# Antibody Fv variants against a Helicobacter arsenate reductase family protein

Target sequence: MLLFGIKNCGSVQKARKFMDQRGIVYDFIDLKMNAPAKIDIQKWVELKGIEIVLNSKGATYKNLGLKNMDLDLSDKIDLCHKNPLLLKRPIIDNLKNNQILIGFNEEEYKTYFVRSEN

Starting Fv: VH: EVQLVESGGGLVQPGGSLRLSCAASGFRLSLFDMNWVRQAPGKGLEWVGQIEVFNGQTTTHYAESVKGRFTISRDDSKNSLYLQMNSLKTEDTAVYYCARGTDGSGITLKYWGQGTTVTVSS VL: DIVMTQTPLSLSVTPGQPASISCKSSQSLVDYRGKNLLNWVLQKPGQSPQRLIYEASNRFSGVPDRFSGSGSGTDFTLKISRVEAEDVGVYYCMQVLSLLTFGQGTKLEIK

Here is the predicted structure of the unmutated complex.
């Protein structure tokens, strides 16, 4: 199970605390040091939609001036791969199947991880 | 609308130099990997080189046939890509295309320019 | 450098008949996910190249289903089940695993 994020992000810290307290095993992937593979971003977009995966309200999106560009879906995926800080954080990817979480929501996490506590 | 327009082609003698330009519109060129591809008369497509970007940092890559002679650069203020061609050979005679796309993904080389013709002849 | 070898270098086909083009790479094009990073491209006369097939077997949007790609590792095939007049042009395989490399091209002509 992979957790993608930035160490200093409040939502990422909440997600890690939630998982650590419950003994859930994961590997942390630091987005400042690592780009997710383009195919993984494609998978996340297929499952959750580009509007959830791409953080269009964040500073990186604004700083790159993306609002004023003619971008289709494949362009947005390329940009997330080339600029991982465009991704909404955290991202949980189970790797086994189509089970992913994007952003931190405690109720969503409780529902998703209830089986893990058994 | 995404457009790529090449220019700067012409006739040049062997050993000479030429600079090609590729003007981009509809996107910020500095955010995407860009390629030069050439096609000699009656021959197939040949990849020439790439300028790769990651977090605003660039790296260039070249085919062995042009390494040390050709240089890819860009001017972000003009949203333009360049190919500086030095020590030109008759084998460099081709139509040169700029194209947007990255390797490591099946969905690449999405946009192509119309091409510009370089003729190297003594 | 990955070398791409196409056969045949030219085809002359009667309309409605099948066509088959082989592409071999000097090394495996399988990525860490198990995907074959091999594309097929068509250049029609007087036009810039256009995309046909990605990841060995997937058609791009708008590509007719008479085009099919197959193969894995180092050996790949493009098939056209029924050649039409609009299919005239030069077909290239292209590896996209590490930088980009084209095959020599296969010229398809109508008899």
């Amino acid at each position: 199970m992979l957790l993608f994020g930035i160490k200093n992000c409040g939502s990422v810290q909440k997600a890690r605390k939630f998982m650590d307290q419950r003994g859930i095993v994961y590997d942390f992937i630091d987005l400042k040091m690592n780009a997710p593979a383009k195919i993984d971003i494609q998978k996340w977009v297929e499952l959750k939609g580009i509007e959830i995966v791409l953080n269009s309200k964040g500073a990186t999106y604004k700083n790159l001036g993306l609002k004023n560009m003619d971008l289709d879906l494949s362009d947005k995926i390329d940009l997330c791969h080339k600029n991982p800080l465009l991704l909404k954080r955290p991202i949980i990817d189970n790797l086994k199947n189509n089970q992913i979480l994007i952003g931190f929501n405690e109720e969503e996490y409780k529902t998703y991880f209830v089986r893990s506590e058994n | 609308e995404v457009q790529l327009v090449e220019s700067g082609g012409g006739l040049v003698q062997p050993g000479g130099s030429l600079r090609l330009s590729c003007a981009a519109s509809g996107f910020r060129l500095s955010l995407f990997d860009m390629n030069w591809v050439r096609q000699a008369p009656g021959k197939g497509l040949e990849w020439v080189g790439q300028i790769e970007v990651f977090n605003g940092q660039t790296t260039t890559h070249y085919a062995e046939s042009v390494k040390g002679r050709f240089t890819i650069s860009r001017d972000d203020s003009k949203n333009s890509l360049y190919l500086q061609m030095n020590s030109l050979k008759t084998e460099d005679t081709a139509v040169y295309y700029c194209a947007r796309g990255t390797d490591g993904s099946g969905i690449t080389l999405k946009y192509w320019g119309q091409g510009t013709t370089v003729t190297v002849s003594s | 450098d990955i070398v791409m070898t196409q056969t045949p270098l030219s085809l002359s086909v009667t309309p409605g008949q099948p066509a088959s083009i082989s592409c071999k790479s000097s090394q495996s094009l399988v990525d860490y996910r198990g995907k074959n990073l091999l594309n097929w491209v068509l250049q029609k006369p007087g036009q810039s190249p256009q995309r046909l097939i990605y990841e060995a077997s997937n058609r791009f949007s708008g590509v007719p289903d008479r085009f099919s790609g197959s193969g894995s590792g180092t050996d790949f095939t493009l098939k056209i089940s029924r050649v039409e007049a609009e299919d005239v042009g030069v077909y290239y395989c292209m590896q996209v695993l590490s930088l980009l490399t084209f095959g020599q091209g296969t010229k398809l002509e109508i008899k």

The site on this arsenate reductase family protein, from an unclassified Helicobacter, spanned helices and adjoining loops. In the starting complex, heavy-chain R28, L31 and F32 covered a hydrophobic patch formed by target L64, M69 and L79. Heavy-chain R100 and K110 paired with target D75, and the lysine also reached target D72. Target K82 met heavy-chain D33, E52, F54 and N55, while light-chain Y32 and R33 rested against target A37 and I39.

Every structure and outcome described here was computed, and none was measured. Residues are numbered sequentially along each chain, not by an antibody convention. Each design was built on, and compared with, the best one so far, termed the incumbent.

(1) In the model, heavy-chain D103S appeared to improve binding, and this design became the incumbent. The aspartate, in CDR-H3, had made no stable contact. The serine hydrogen-bonded to target D78, lay against target K82 and used its backbone to bond to target K38. Removing a negative charge near target D78 plausibly helped, outweighing losses that included the salt bridge from heavy-chain E52 to target K82.

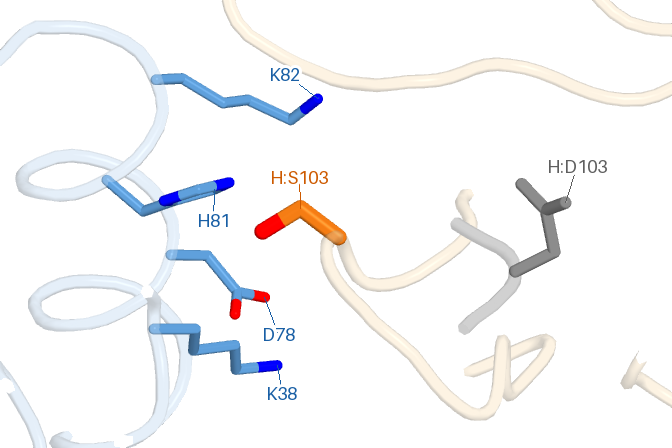
Heavy-chain D103S, with the old binder laid onto the new pose, the old side chain in gray, the new one in orange and target K38, D78, H81 and K82 in blue. Dashes in these pictures mark polar contacts in a single prediction; some don't hold up in repeat predictions, and the text doesn't count them.

(2) Heavy-chain F54I registered a large drop in predicted affinity and was not kept. The CDR-H2 phenylalanine had rested against target A35, H81 and K82, which the isoleucine only grazed. Heavy-chain R28 and L31 also lost packing against target L64 and L79, respectively. A side chain that branches close to the backbone may have fitted poorly here.

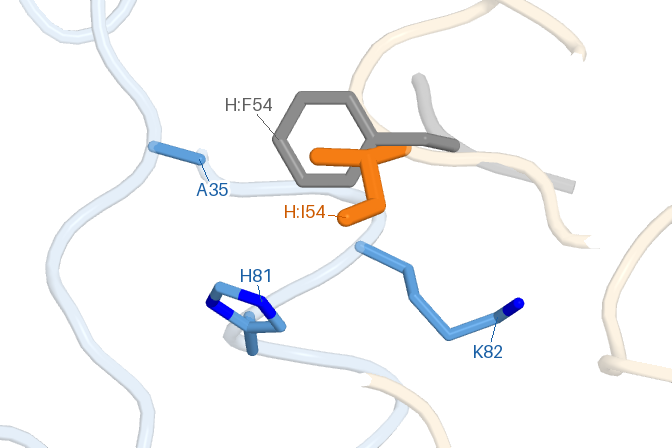
Heavy-chain F54I beside target A35, H81 and K82.

(3) Heavy-chain D33E was likely a major setback, and the incumbent stood. The CDR-H1 aspartate had formed a salt bridge with target K82. Glutamate carries the same charge on a longer arm, so the pairing may have depended on reach. The variant could not be placed reliably on the target, leaving that explanation unchecked.

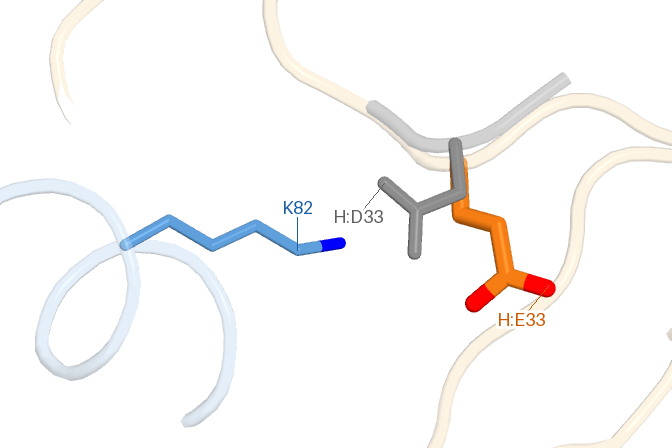
Heavy-chain D33E with target K82.

(4) The predicted affinity of the heavy-chain T102V variant fell below that of the incumbent, so threonine stayed. It had only brushed target K38 and D78. Valine settled against target D78, but neighbouring heavy-chain S103 lost both its hydrogen bond to that residue and its packing against target K82. Exchanging a hydroxyl for a methyl probably suited these polar surroundings poorly.

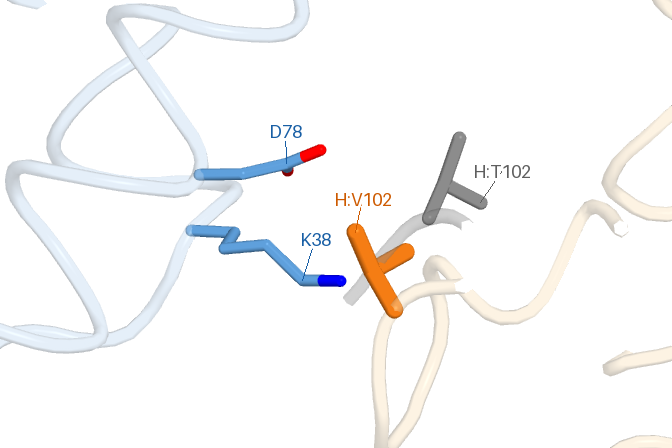
Heavy-chain T102V near target K38 and D78.

(5) Heavy-chain K110R made for a much worse predicted binder and was set aside. The lysine had bridged target D72 and D75 and hydrogen-bonded to target S74, whereas arginine kept only the first salt bridge. Contacts with target D70, L71 and L79 were lost elsewhere. Positive charge alone seemed insufficient, perhaps because the broad guanidinium group could not sit between the two carboxylates.

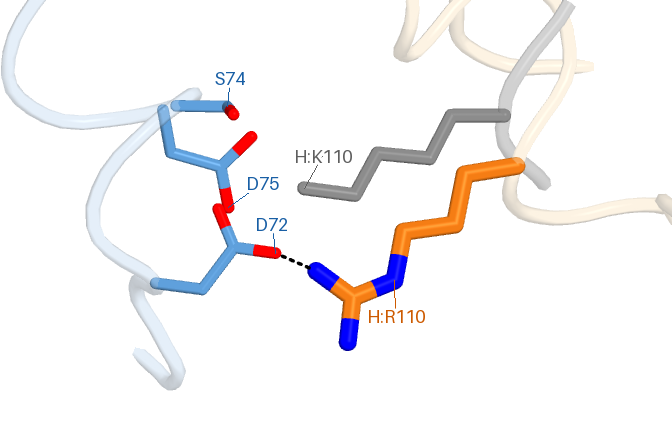
Heavy-chain K110R with target D72, S74 and D75.

(6) As modelled, heavy-chain R28T + V53D left the Fv far worse at binding, and neither replacement was kept. The arginine had bonded to the backbone of target N63 and L64 and lain along target L64 and M69. The valine's backbone had bonded to target K82. No trustworthy arrangement emerged for the variant. Threonine lacks arginine's reach and aspartate is costly to bury, but their effects could not be separated.

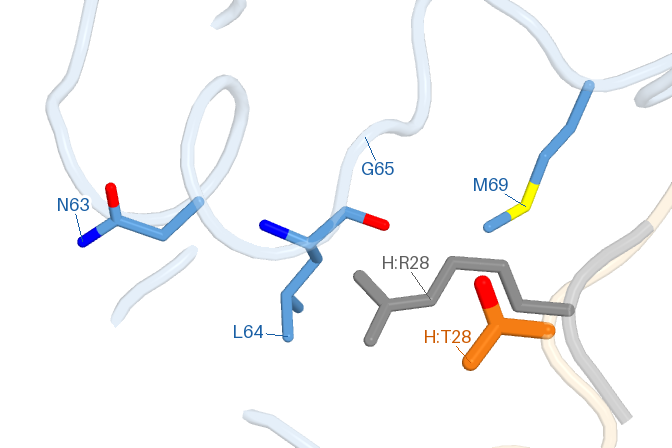
Heavy-chain R28T, with the variant laid onto the earlier design's pose, near target N63, L64, G65 and M69.

(7) Predicted affinity was roughly flat for heavy-chain F54S, and the incumbent was retained. Serine gave up the ring's contacts with target A35, H81 and K82, and the backbone bond from heavy-chain N55 to target K82 also disappeared. The contacts did not explain this tolerance, which suggested that isoleucine's penalty in design 2 involved more than loss of the ring.

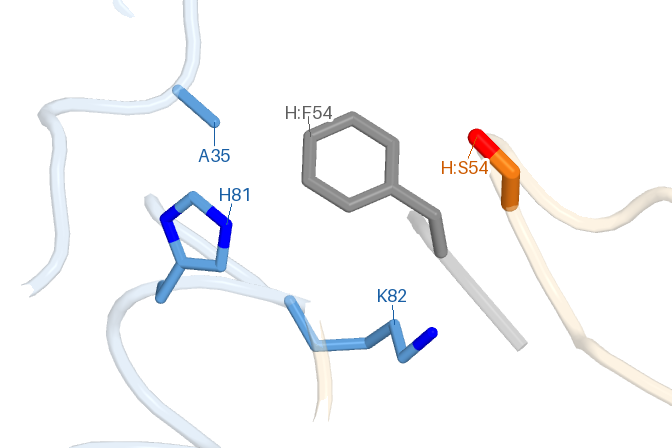
Heavy-chain F54S beside target A35, H81 and K82.

(8) Heavy-chain N55M was likely an improvement and was carried forward. The asparagine had offered only a backbone-to-backbone hydrogen bond with target K82. Methionine preserved it and added packing against target M33, N34, A35 and P84, although heavy-chain L31 lost touch with target L79. The long, flexible, nonpolar side chain apparently reached a surface that asparagine had left uncovered.

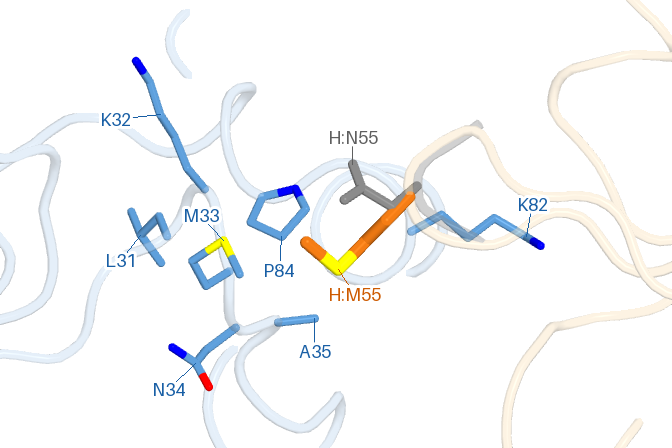
Heavy-chain N55M with target M33, N34, A35, K82 and P84.

(9) With heavy-chain F54I, now next to the methionine, computed affinity sank far below the incumbent's, and phenylalanine stayed. Of the ring's partners, target A35, H81 and K82, isoleucine held only the histidine. Heavy-chain E1 and G26 also lost their backbone bonds to target D70. Because serine had been tolerated, isoleucine's shape again seemed a likelier cause than the missing packing.

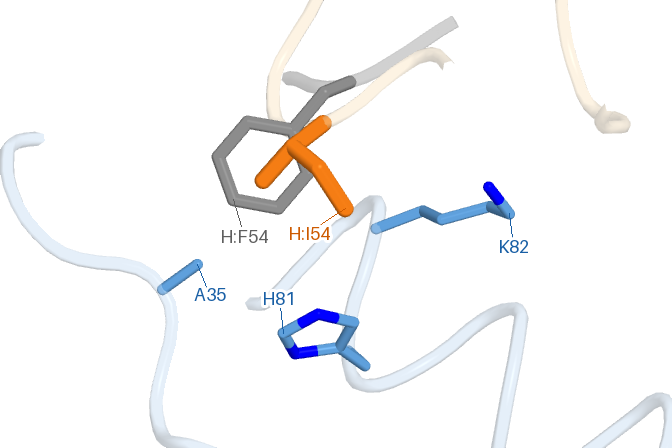
Heavy-chain F54I with target A35, H81 and K82.

(10) Heavy-chain G26F + L31W was predicted to make a much poorer binder and was dropped. The glycine's backbone bond to target D70 gave way to glancing contact from phenylalanine. The leucine had touched target L64 and M69, while tryptophan also spread over target G65, L66, L71 and L79 and bonded to the backbone of target L64. However, heavy-chain R28 lost its bonds to target N63 and L64. Displacement of that arginine or loss of glycine's flexibility could have been responsible, as neither replacement was tried alone.

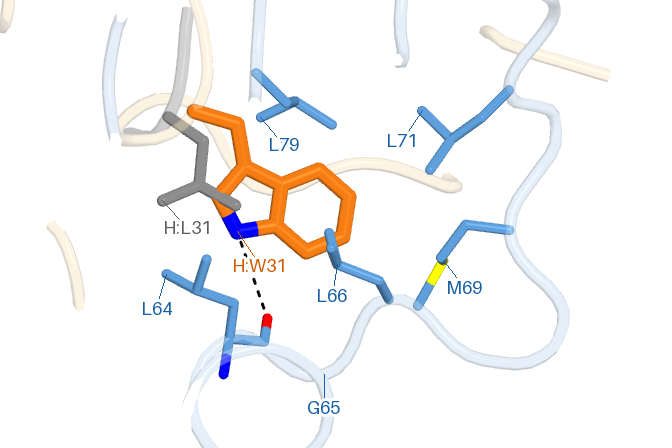
Heavy-chain L31W with target L64, G65, L66, M69, L71 and L79.

(11) In the model, heavy-chain K110N appeared to weaken binding greatly, so lysine remained. Short, neutral asparagine made no lasting contact, forfeiting the salt bridges to target D72 and D75 and the hydrogen bond to target S74. New packing by heavy-chain I107 and light-chain Y32 did not compensate. Together with design 5, this suggested that both lysine's charge and its shape mattered.

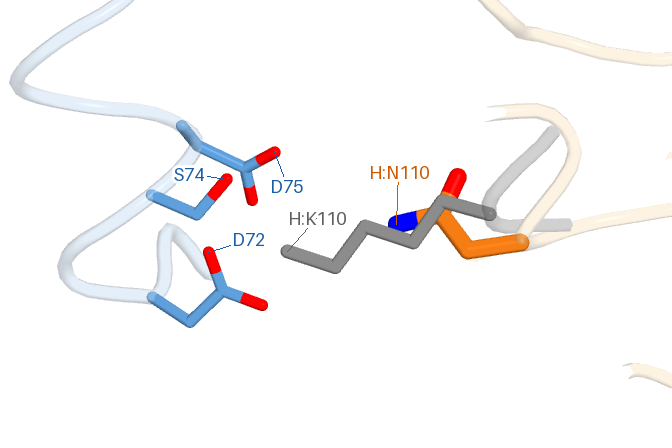
Heavy-chain K110N with target D72, S74 and D75.

(12) Predicted affinity went up with heavy-chain G101Q + S105L, which became the incumbent. Neither original residue had engaged the target steadily. Glutamine merely skimmed target D78, whereas leucine lay against target L73, S74 and I77 and bonded through its backbone to target S74. Heavy-chain T102 also gained a bond to target S74, while the backbone bonds to target D70 were lost. Covering nonpolar helix surface plausibly helped, although the gain could be credited only to the pair.

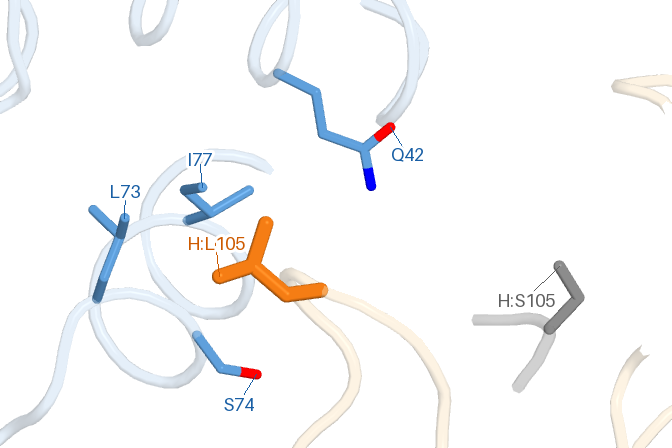
Heavy-chain S105L, with the old binder laid onto the new pose, near target Q42, L73, S74 and I77.

(13) Heavy-chain G104F was likely a setback and was not adopted. The glycine's backbone had hydrogen-bonded to target Q42 and S74. Phenylalanine traded these bonds for packing against target Q42, S74 and I77, and heavy-chain T102 lost bonds to target S74 and D75. Although the bonds to target D70 returned, the ring probably kept CDR-H3 from approaching as closely.

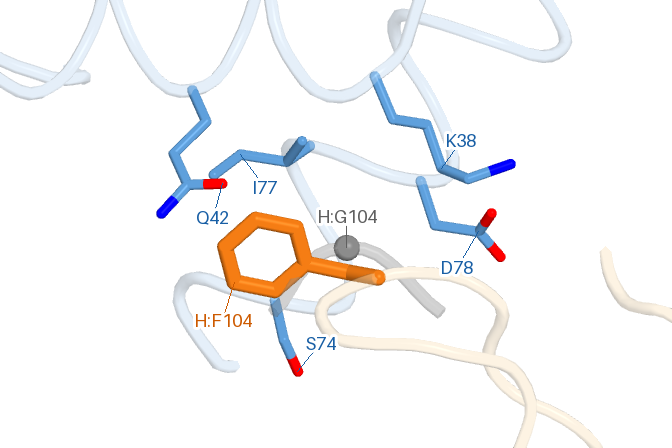
Heavy-chain G104F with target K38, Q42, S74, I77 and D78.

(14) The modelled affinity of the heavy-chain F27Y variant stayed about level with that of the incumbent, which was kept. Both rings rested against target M69, and the added hydroxyl found no evident partner. A new contact between heavy-chain F32 and target L71 brought no clear benefit.

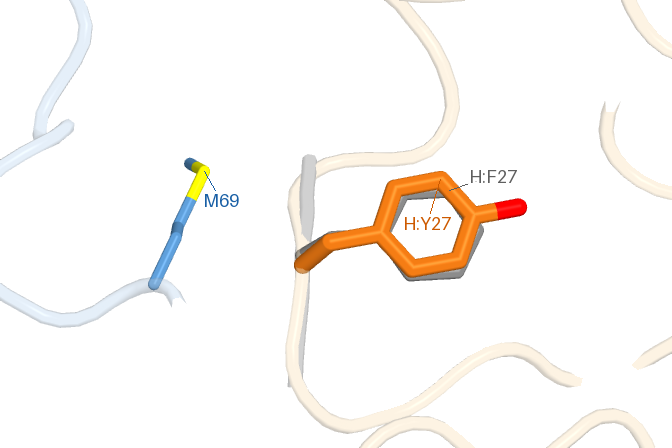
Heavy-chain F27Y beside target M69.

The best overall was design 12, carrying heavy-chain N55M + G101Q + D103S + S105L. It was predicted to bind far better than the starting Fv, with a confidently modelled interface.

Final Fv: VH: EVQLVESGGGLVQPGGSLRLSCAASGFRLSLFDMNWVRQAPGKGLEWVGQIEVFMGQTTTHYAESVKGRFTISRDDSKNSLYLQMNSLKTEDTAVYYCARQTSGLGITLKYWGQGTTVTVSS VL: DIVMTQTPLSLSVTPGQPASISCKSSQSLVDYRGKNLLNWVLQKPGQSPQRLIYEASNRFSGVPDRFSGSGSGTDFTLKISRVEAEDVGVYYCMQVLSLLTFGQGTKLEIK

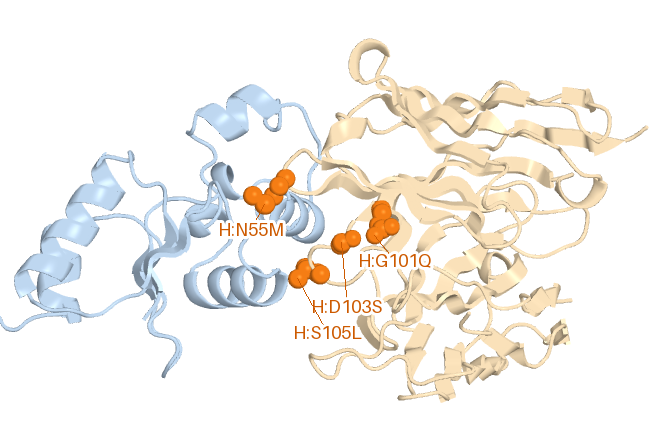
The whole final complex, with the target in pale blue, the binder in pale orange and side chains that differ from the start as orange spheres.

The predictions favoured an interface carried by the heavy chain, with closely fitted charges: heavy-chain D33 against target K82, and heavy-chain K110 against target D72 and D75, supported by heavy-chain R100. In CDR-H1, heavy-chain R28 bonded to the target backbone, while L31, F32 and either tested aromatic at position 27 covered the hydrophobic patch. Elsewhere in the heavy chain, the predictions favoured methionine at 55, small hydroxyl-bearing residues at 102 and 103, glycine at 104, and glutamine at 101 together with leucine at 105. Heavy-chain position 54 accepted phenylalanine or serine but not isoleucine. The predictions argued against resizing the charged residues at heavy-chain 33 and 110, introducing heavy-chain R28T + V53D, or adding bulky rings at the expense of backbone hydrogen bonds.